Substitutions in a minibinder against a Tlde1 domain-containing protein

The target is a Tlde1 domain-containing protein from Pseudomonadota: MAWVYRQNTGELYHNGRLVTRGYSGKGQHKNNPASQSVRGLGPIPRGQYTIGSYTSSKGPMTIILEPSRANHMYGRDAFRIHGDSLRDPGNASEGCIILGPNVRRDIINSTDRELVVE

The starting binder is: MLSKKQIEKLAKKIADEISLDIAEVLKMGIDPKDGKPFKLEDVNVDGVVEYYSDEFISEYAKTKDVKVSLKDQNKIKSKVRKRIINFKAFLKNQ

Here is the predicted structure of the unmutated complex.
């Protein structure tokens, strides 16, 4: 089964169950579907993504998201799942999905490598 | 109305999540937002308690199909804050 991120609420589902709530985007554009085309501010665009490997480029357990070629990405790229800023919580995203460390670990260890943003 | 046990359990869950995040970010030494150096003193305790508690309380309310009163929310946040302050003090004494 896939992971499902709800663009307008920041809710993350796995196997149809609410797992946690995060966010994507900045300020008034955070979790705002009308802003998904806005580079650097809007939430991650709707579509399908493959959950890739993880790095430490945006702190611990930074998960790479590979968009499907069928997605409309509006010229935006480099989407990841990473942790929040402990200096400035709630403001760590310019389009990446921000999730806590336990759920990031669960995603990394899951065999389900598809994420749908709705 | 949440019971005292429910409040303690949720507050512990939230505080454990925050504490894990603090420990992992300190180990890396960088802020996920911008990659700049991060030290224990940089933790915005009020902001972290507020933001993480709001997310977990919302998740709890939806999962249990209940409403969490403002009074209970404030009790939860107060207990989370105490746990984070204690955790920071513990780390400082390392």
């Amino acid at each position: 089964m896939a992971w499902v991120y709800r663009q307008n609420t920041g809710e993350l589902y796995h196997n149809g169950r609410l797992v946690t709530r995060g966010y994507s985007g900045k300020g008034q554009h955070k979790n705002n579907p009308a802003s998904q085309s806005v580079r650097g501010l809007g939430p991650i665009p709707r579509g399908q993504y493959t959950i890739g490997s993880y790095t430490s480029s945006k702190g611990p357990m930074t998960i790479i998201l590979e968009p499907s070629r069928a997605n409309h990405m509006y010229g935006r790229d480099a989407f990841r799942i990473h942790g929040d800023s402990l200096r400035d919580p709630g403001n760590a995203s310019e389009g990446c999905i921000i999730l806590g460390p336990n759920v990031r670990r669960d995603i990394i260890n899951s065999t389900d490598r598809e994420l749908v943003v709705e | 109305m949440l019971s005292k046990k429910q409040i303690e359990k949720l507050a512990k869950k939230i505080a454990d999540e925050i504490s894990l995040d603090i420990a992992e970010v300190l180990k890396m030494g960088i802020d996920p937002k911008d990659g700049k150096p991060f030290k224990l003193e940089d933790v915005n305790v009020d902001g972290v308690v507020e933001y993480y508690s709001d997310e977990f309380i919302s998740e709890y309310a939806k999962t249990k199909d209940v409403k969490v009163s403002l009074k209970d929310q404030n009790k939860i946040k107060s207990k989370v804050r105490k746990r984070i302050i204690n955790f920071k003090a513990f780390l400082k004494n390392q």

Every structure and every effect on binding described here is computed, not measured.

The first variant makes D21E in helix 1, where the aspartate touches target L86 and P101. It is predicted to engage the target more tightly than the starting binder and becomes the current lead. Glutamate keeps both contacts and adds a salt bridge to target R104, probably thanks to its longer reach.

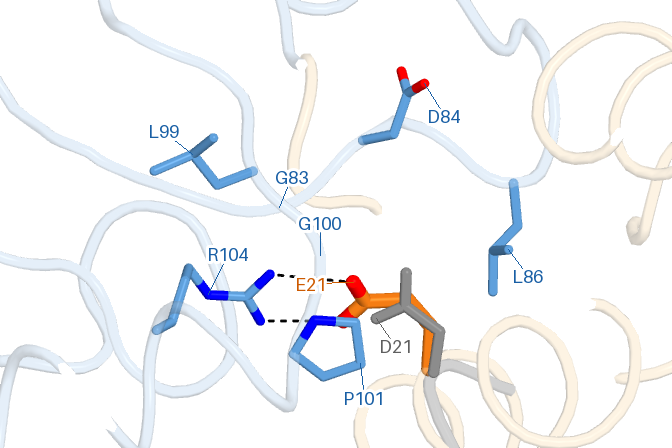
D21E near target L86, P101 and R104, with the old side chain gray, the new one orange and target residues blue. Throughout, dashed lines are the polar contacts of just the one model drawn; only those that persist from model to model count as bonds in the text.

V25K and M28L alter helix 1, where V25 rests against target P60 and L86, and M28 against S56, G59 and P60. Per the model, the pair probably lowers affinity sharply. K25 retains only L86, and L28 finds no lasting partner. Uncovering P60 may be the cost, though neither substitution is isolated.

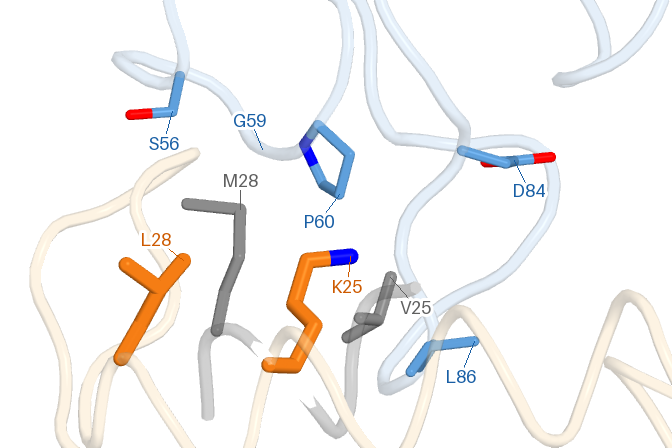
V25K and M28L near target S56, G59, P60 and L86.

Next, D31N removes the charge from a loop residue salt-bridged to target R87. The predicted call is little change, so the lead stands. N31 only grazes R87, but binder D34 takes up a bridge to it, which may compensate.

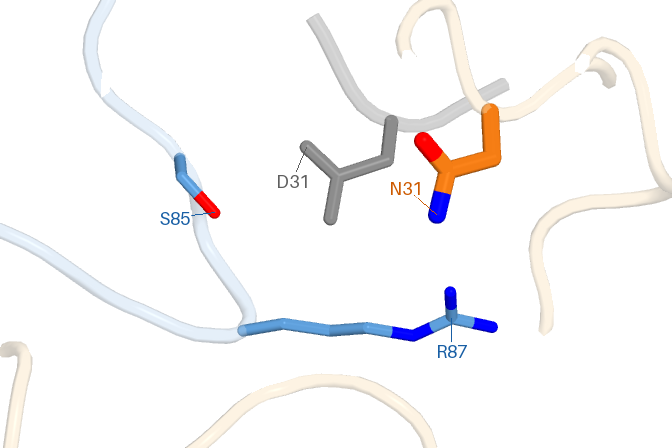
D31N beside target S85 and R87.

D31N returns with E55W, which replaces a helix 2 glutamate salt-bridged to target R21. In a word, the prediction is neutral, and neither is kept. W55 lies against target G22, Y23 and L99, plausibly trading the bridge for packing of similar worth.

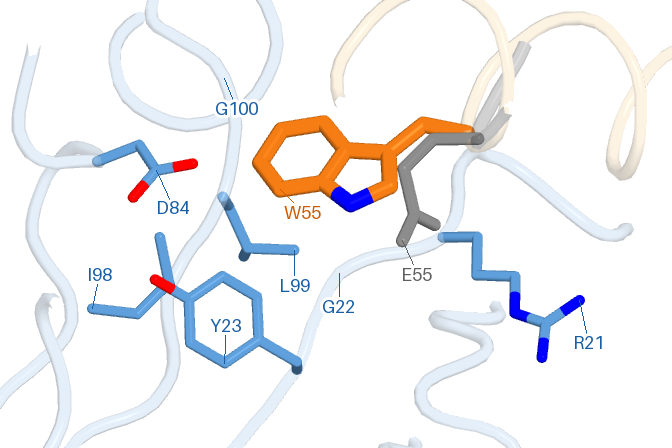
E55W among target R21, G22, Y23 and L99.

M28S shortens the methionine covering target S56, G59 and P60, while K33Y replaces a loop lysine that touches target S85 and pairs with D88. This binder is expected to hold the target less tightly than the current lead. S28 has no stable contact, and Y33 meets S85 and A92 without the salt bridge. Either loss could be responsible.

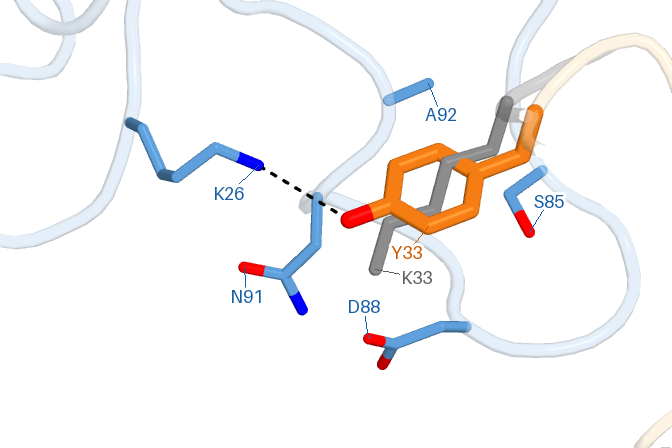
K33Y near target S85, D88 and A92.

P32D replaces a loop proline touching target G59. The model suggests that affinity hardly changes, and proline stays. D32 leans on target K58 instead, so this position seems fairly tolerant.

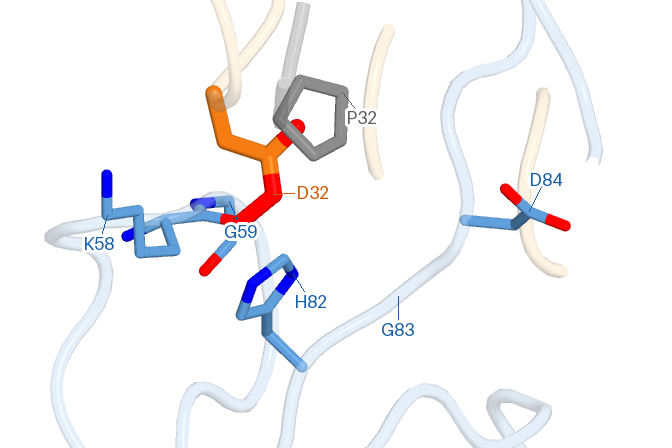
P32D near target K58, G59, G83 and D84.

Now take E17Q in helix 1, where glutamate contacts target G100 and P101 and hydrogen-bonds to N102. The predicted call is greatly reduced binding. Q17 keeps P101 but bonds to target R105 instead, and contacts lapse elsewhere, including the bridge from binder E55 to target R21. The negative charge may help position the whole binder.

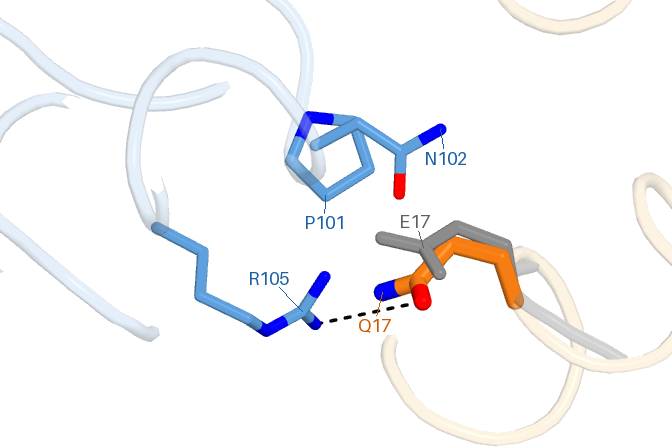
E17Q near target P101, N102 and R105, with the old binder laid onto the new pose.

V25W enlarges the valine against target P60 and L86, and V43L extends a loop residue that just brushes L86. In brief, the prediction is much worse. W25 keeps both neighbors and adds target S85, while L43 remains marginal. The contacts do not explain the drop, although tryptophan may be too bulky here.

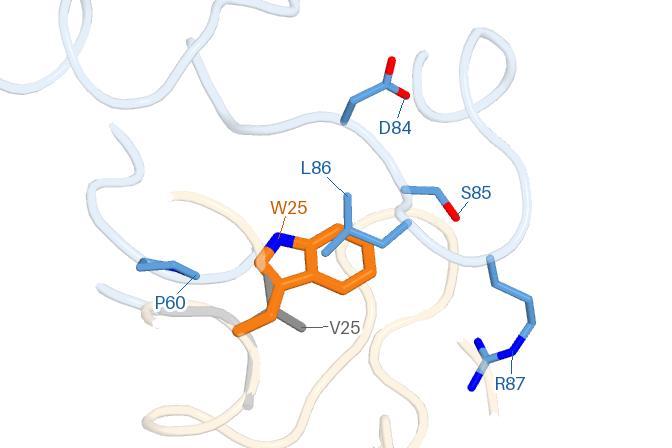
V25W near target P60, S85 and L86.

E17K reverses the charge beside target G100, P101 and N102, and D34Y changes a loop residue at the fringe of target R87. Modelled binding is far weaker than the current lead's. K17 loses its hold on the target, while Y34 stays peripheral. Alongside E17Q, this suggests that position 17 needs an acid, though D34Y could contribute.

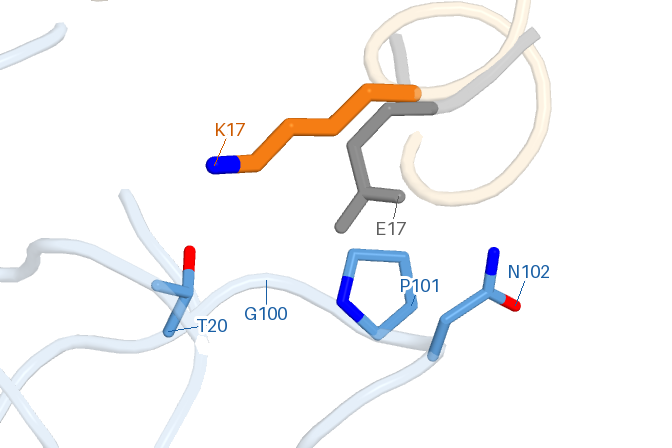
E17K near target G100, P101 and N102.

N44F changes a loop residue that touches target R87 and hydrogen-bonds to the backbones of L86 and R87. Per the model, affinity probably stays level, and the lead is retained. F44 loses the bond to R87 but gains contact with target P89. The bond to L86 joins backbone to backbone, which likely explains why it survives a new side chain.

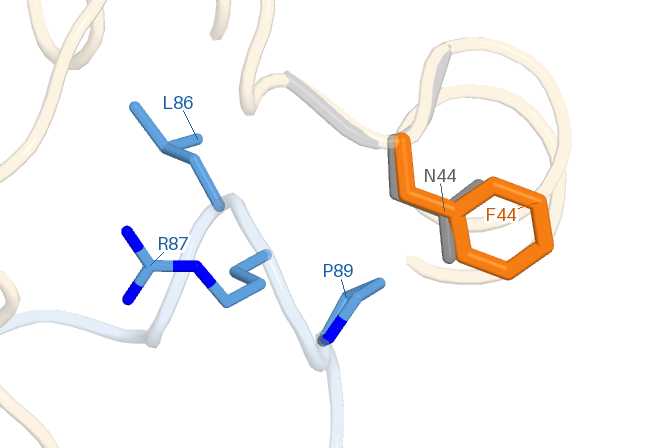
N44F beside target L86, R87 and P89.

Consider D42Y with K62N. Loop residue D42 forms a salt bridge with target R87, while K62 in helix 2 bridges to target E11, hydrogen-bonds to Y13 and touches L18. The predicted call is no real effect, so neither advances. Y42 still lies against R87, N62 hydrogen-bonds to E11, and binder D34 pairs with R87, perhaps offsetting the lost bridges.

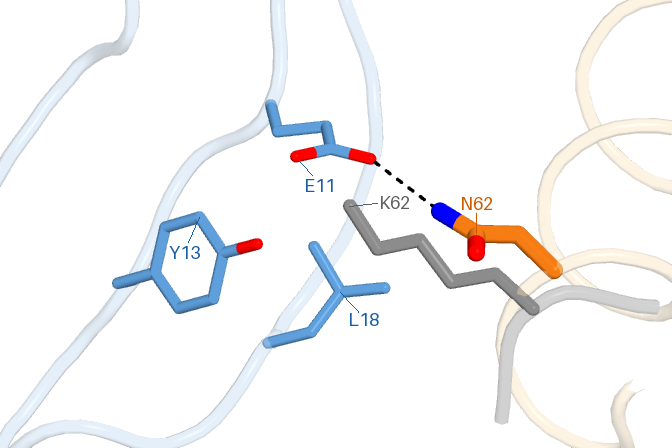
K62N near target E11, Y13 and L18.

I22V trims a helix 1 side chain resting on target L86. The one-word prediction is neutral, and isoleucine remains. Valine still reaches L86, so the extra methyl group appears dispensable.

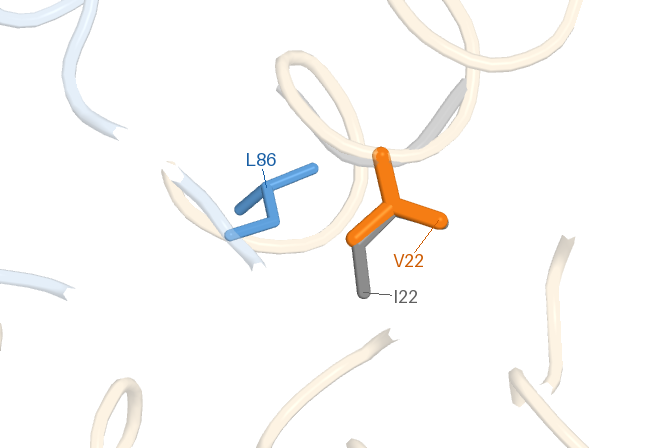
I22V beside target L86.

E24L replaces a helix 1 glutamate against target P60, and Y52R a helix 2 tyrosine that skims target D84. The binder bearing both is predicted to engage the target more tightly and becomes the current lead. L24 keeps the P60 contact, and R52 hydrogen-bonds to the backbone of target R21, although some polar contacts lapse elsewhere. Leucine may better suit the nonpolar proline ring, but the credit cannot be divided.

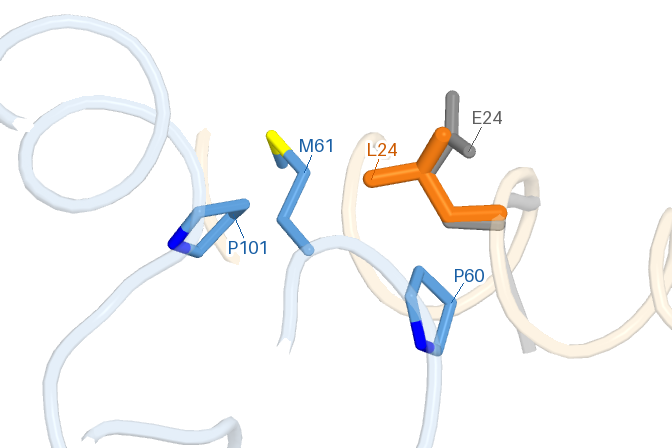
E24L near target P60, M61 and P101.

E21T shortens the residue that touches target L86 and P101 and bridges to R104, while D31G removes a side chain paired with target R87. According to the model, they probably lower affinity. T21 keeps only L86, and G31 scarcely meets R87. Since D31N gave up its bridge harmlessly, position 21 is the likelier cause, though glycine could also loosen the loop.

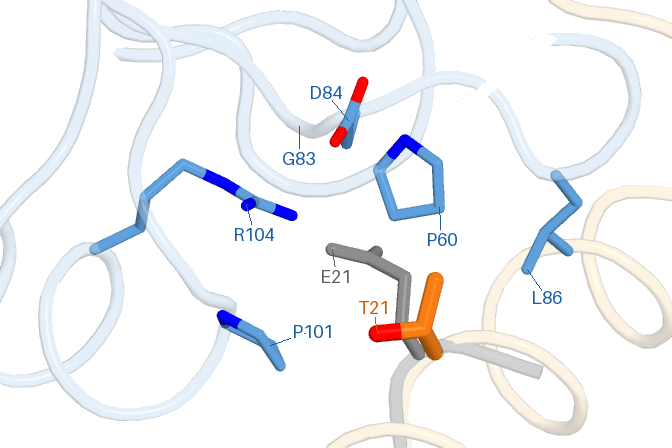
E21T near target L86, P101 and R104.

Turn to E17D with E55G. In the current lead, E17 contacts target P101, and E55 only grazes target R21, G22 and Y23. Predicted binding is essentially unchanged, and the pair is set aside. D17 touches P101 and hydrogen-bonds to target N102, suggesting that charge matters more than length here. Position 55 apparently has little to lose.

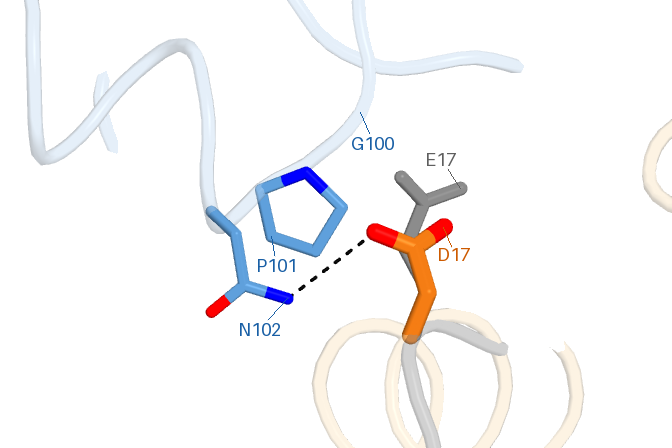
E17D beside target G100, P101 and N102.

V43L, at the loop position brushing target L86, now accompanies E59V in helix 2, where glutamate lies on target L18 and T20. In a word, the prediction is better, and both join the current lead. L43 now settles against L86, and V59 spans L18, T20 and R21 on the target's strand. Added nonpolar contact at either site could account for the gain.

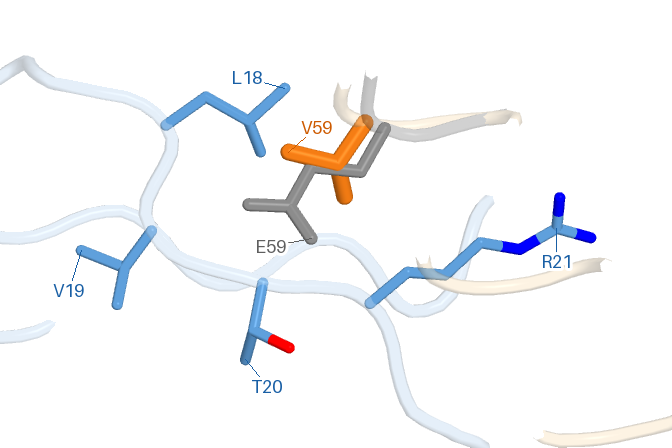
E59V against target L18, V19, T20 and R21.

I30Y alters a loop residue in faint contact with target S56 and G59. This binder is expected to hold the target about as tightly as the current lead, which stays. Y30 makes no persistent contact, so the position probably contributes little.

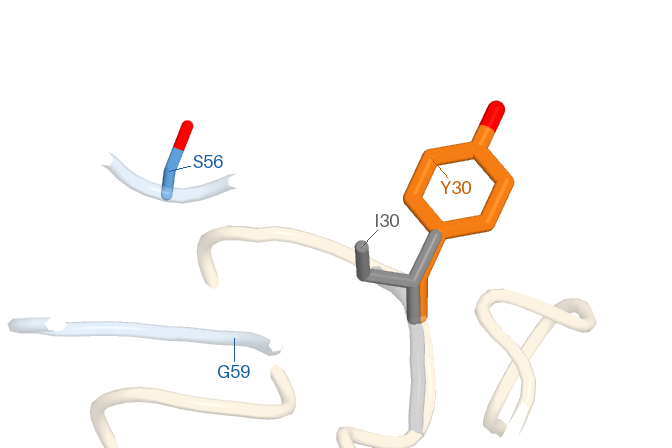
I30Y near target S56 and G59.

The best design overall carries D21E, E24L, V43L, Y52R and E59V, and is predicted to bind far better than the start, with a confidently modelled interface: MLSKKQIEKLAKKIADEISLEIALVLKMGIDPKDGKPFKLEDLNVDGVVEYRSDEFISVYAKTKDVKVSLKDQNKIKSKVRKRIINFKAFLKNQ

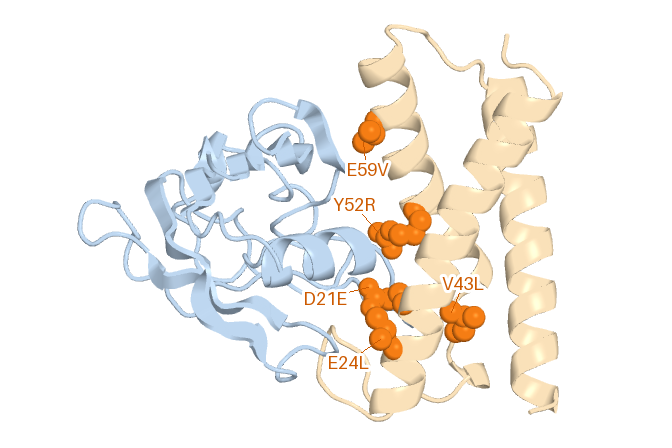
The final complex, with the target pale blue, the binder pale orange and side chains that differ from the start as orange spheres.

The predictions favor a binder that surrounds target L86 and P60 with nonpolar side chains. Binder I22, V25, F38, L43 and V48 gather around L86, while L24, V25 and M28 cover P60. Beside this patch they favor acids: glutamate or aspartate at binder position 17, near target N102, and glutamate at 21, long enough to reach target R104. On helix 2, the favored combination puts valine at 59 against the target's strand and arginine at 52, which pairs with target D84 in the final model, though neither is tested alone.

Binder positions 30, 31, 32, 42, 44, 55 and 62 each accept a change with little predicted effect, in several cases despite losing a salt bridge. The changes to avoid, some judged only in pairs, are removing or reversing the charge at 17, shortening 21, placing a charged or very bulky residue at 25, and replacing M28 with a side chain that falls short of the target.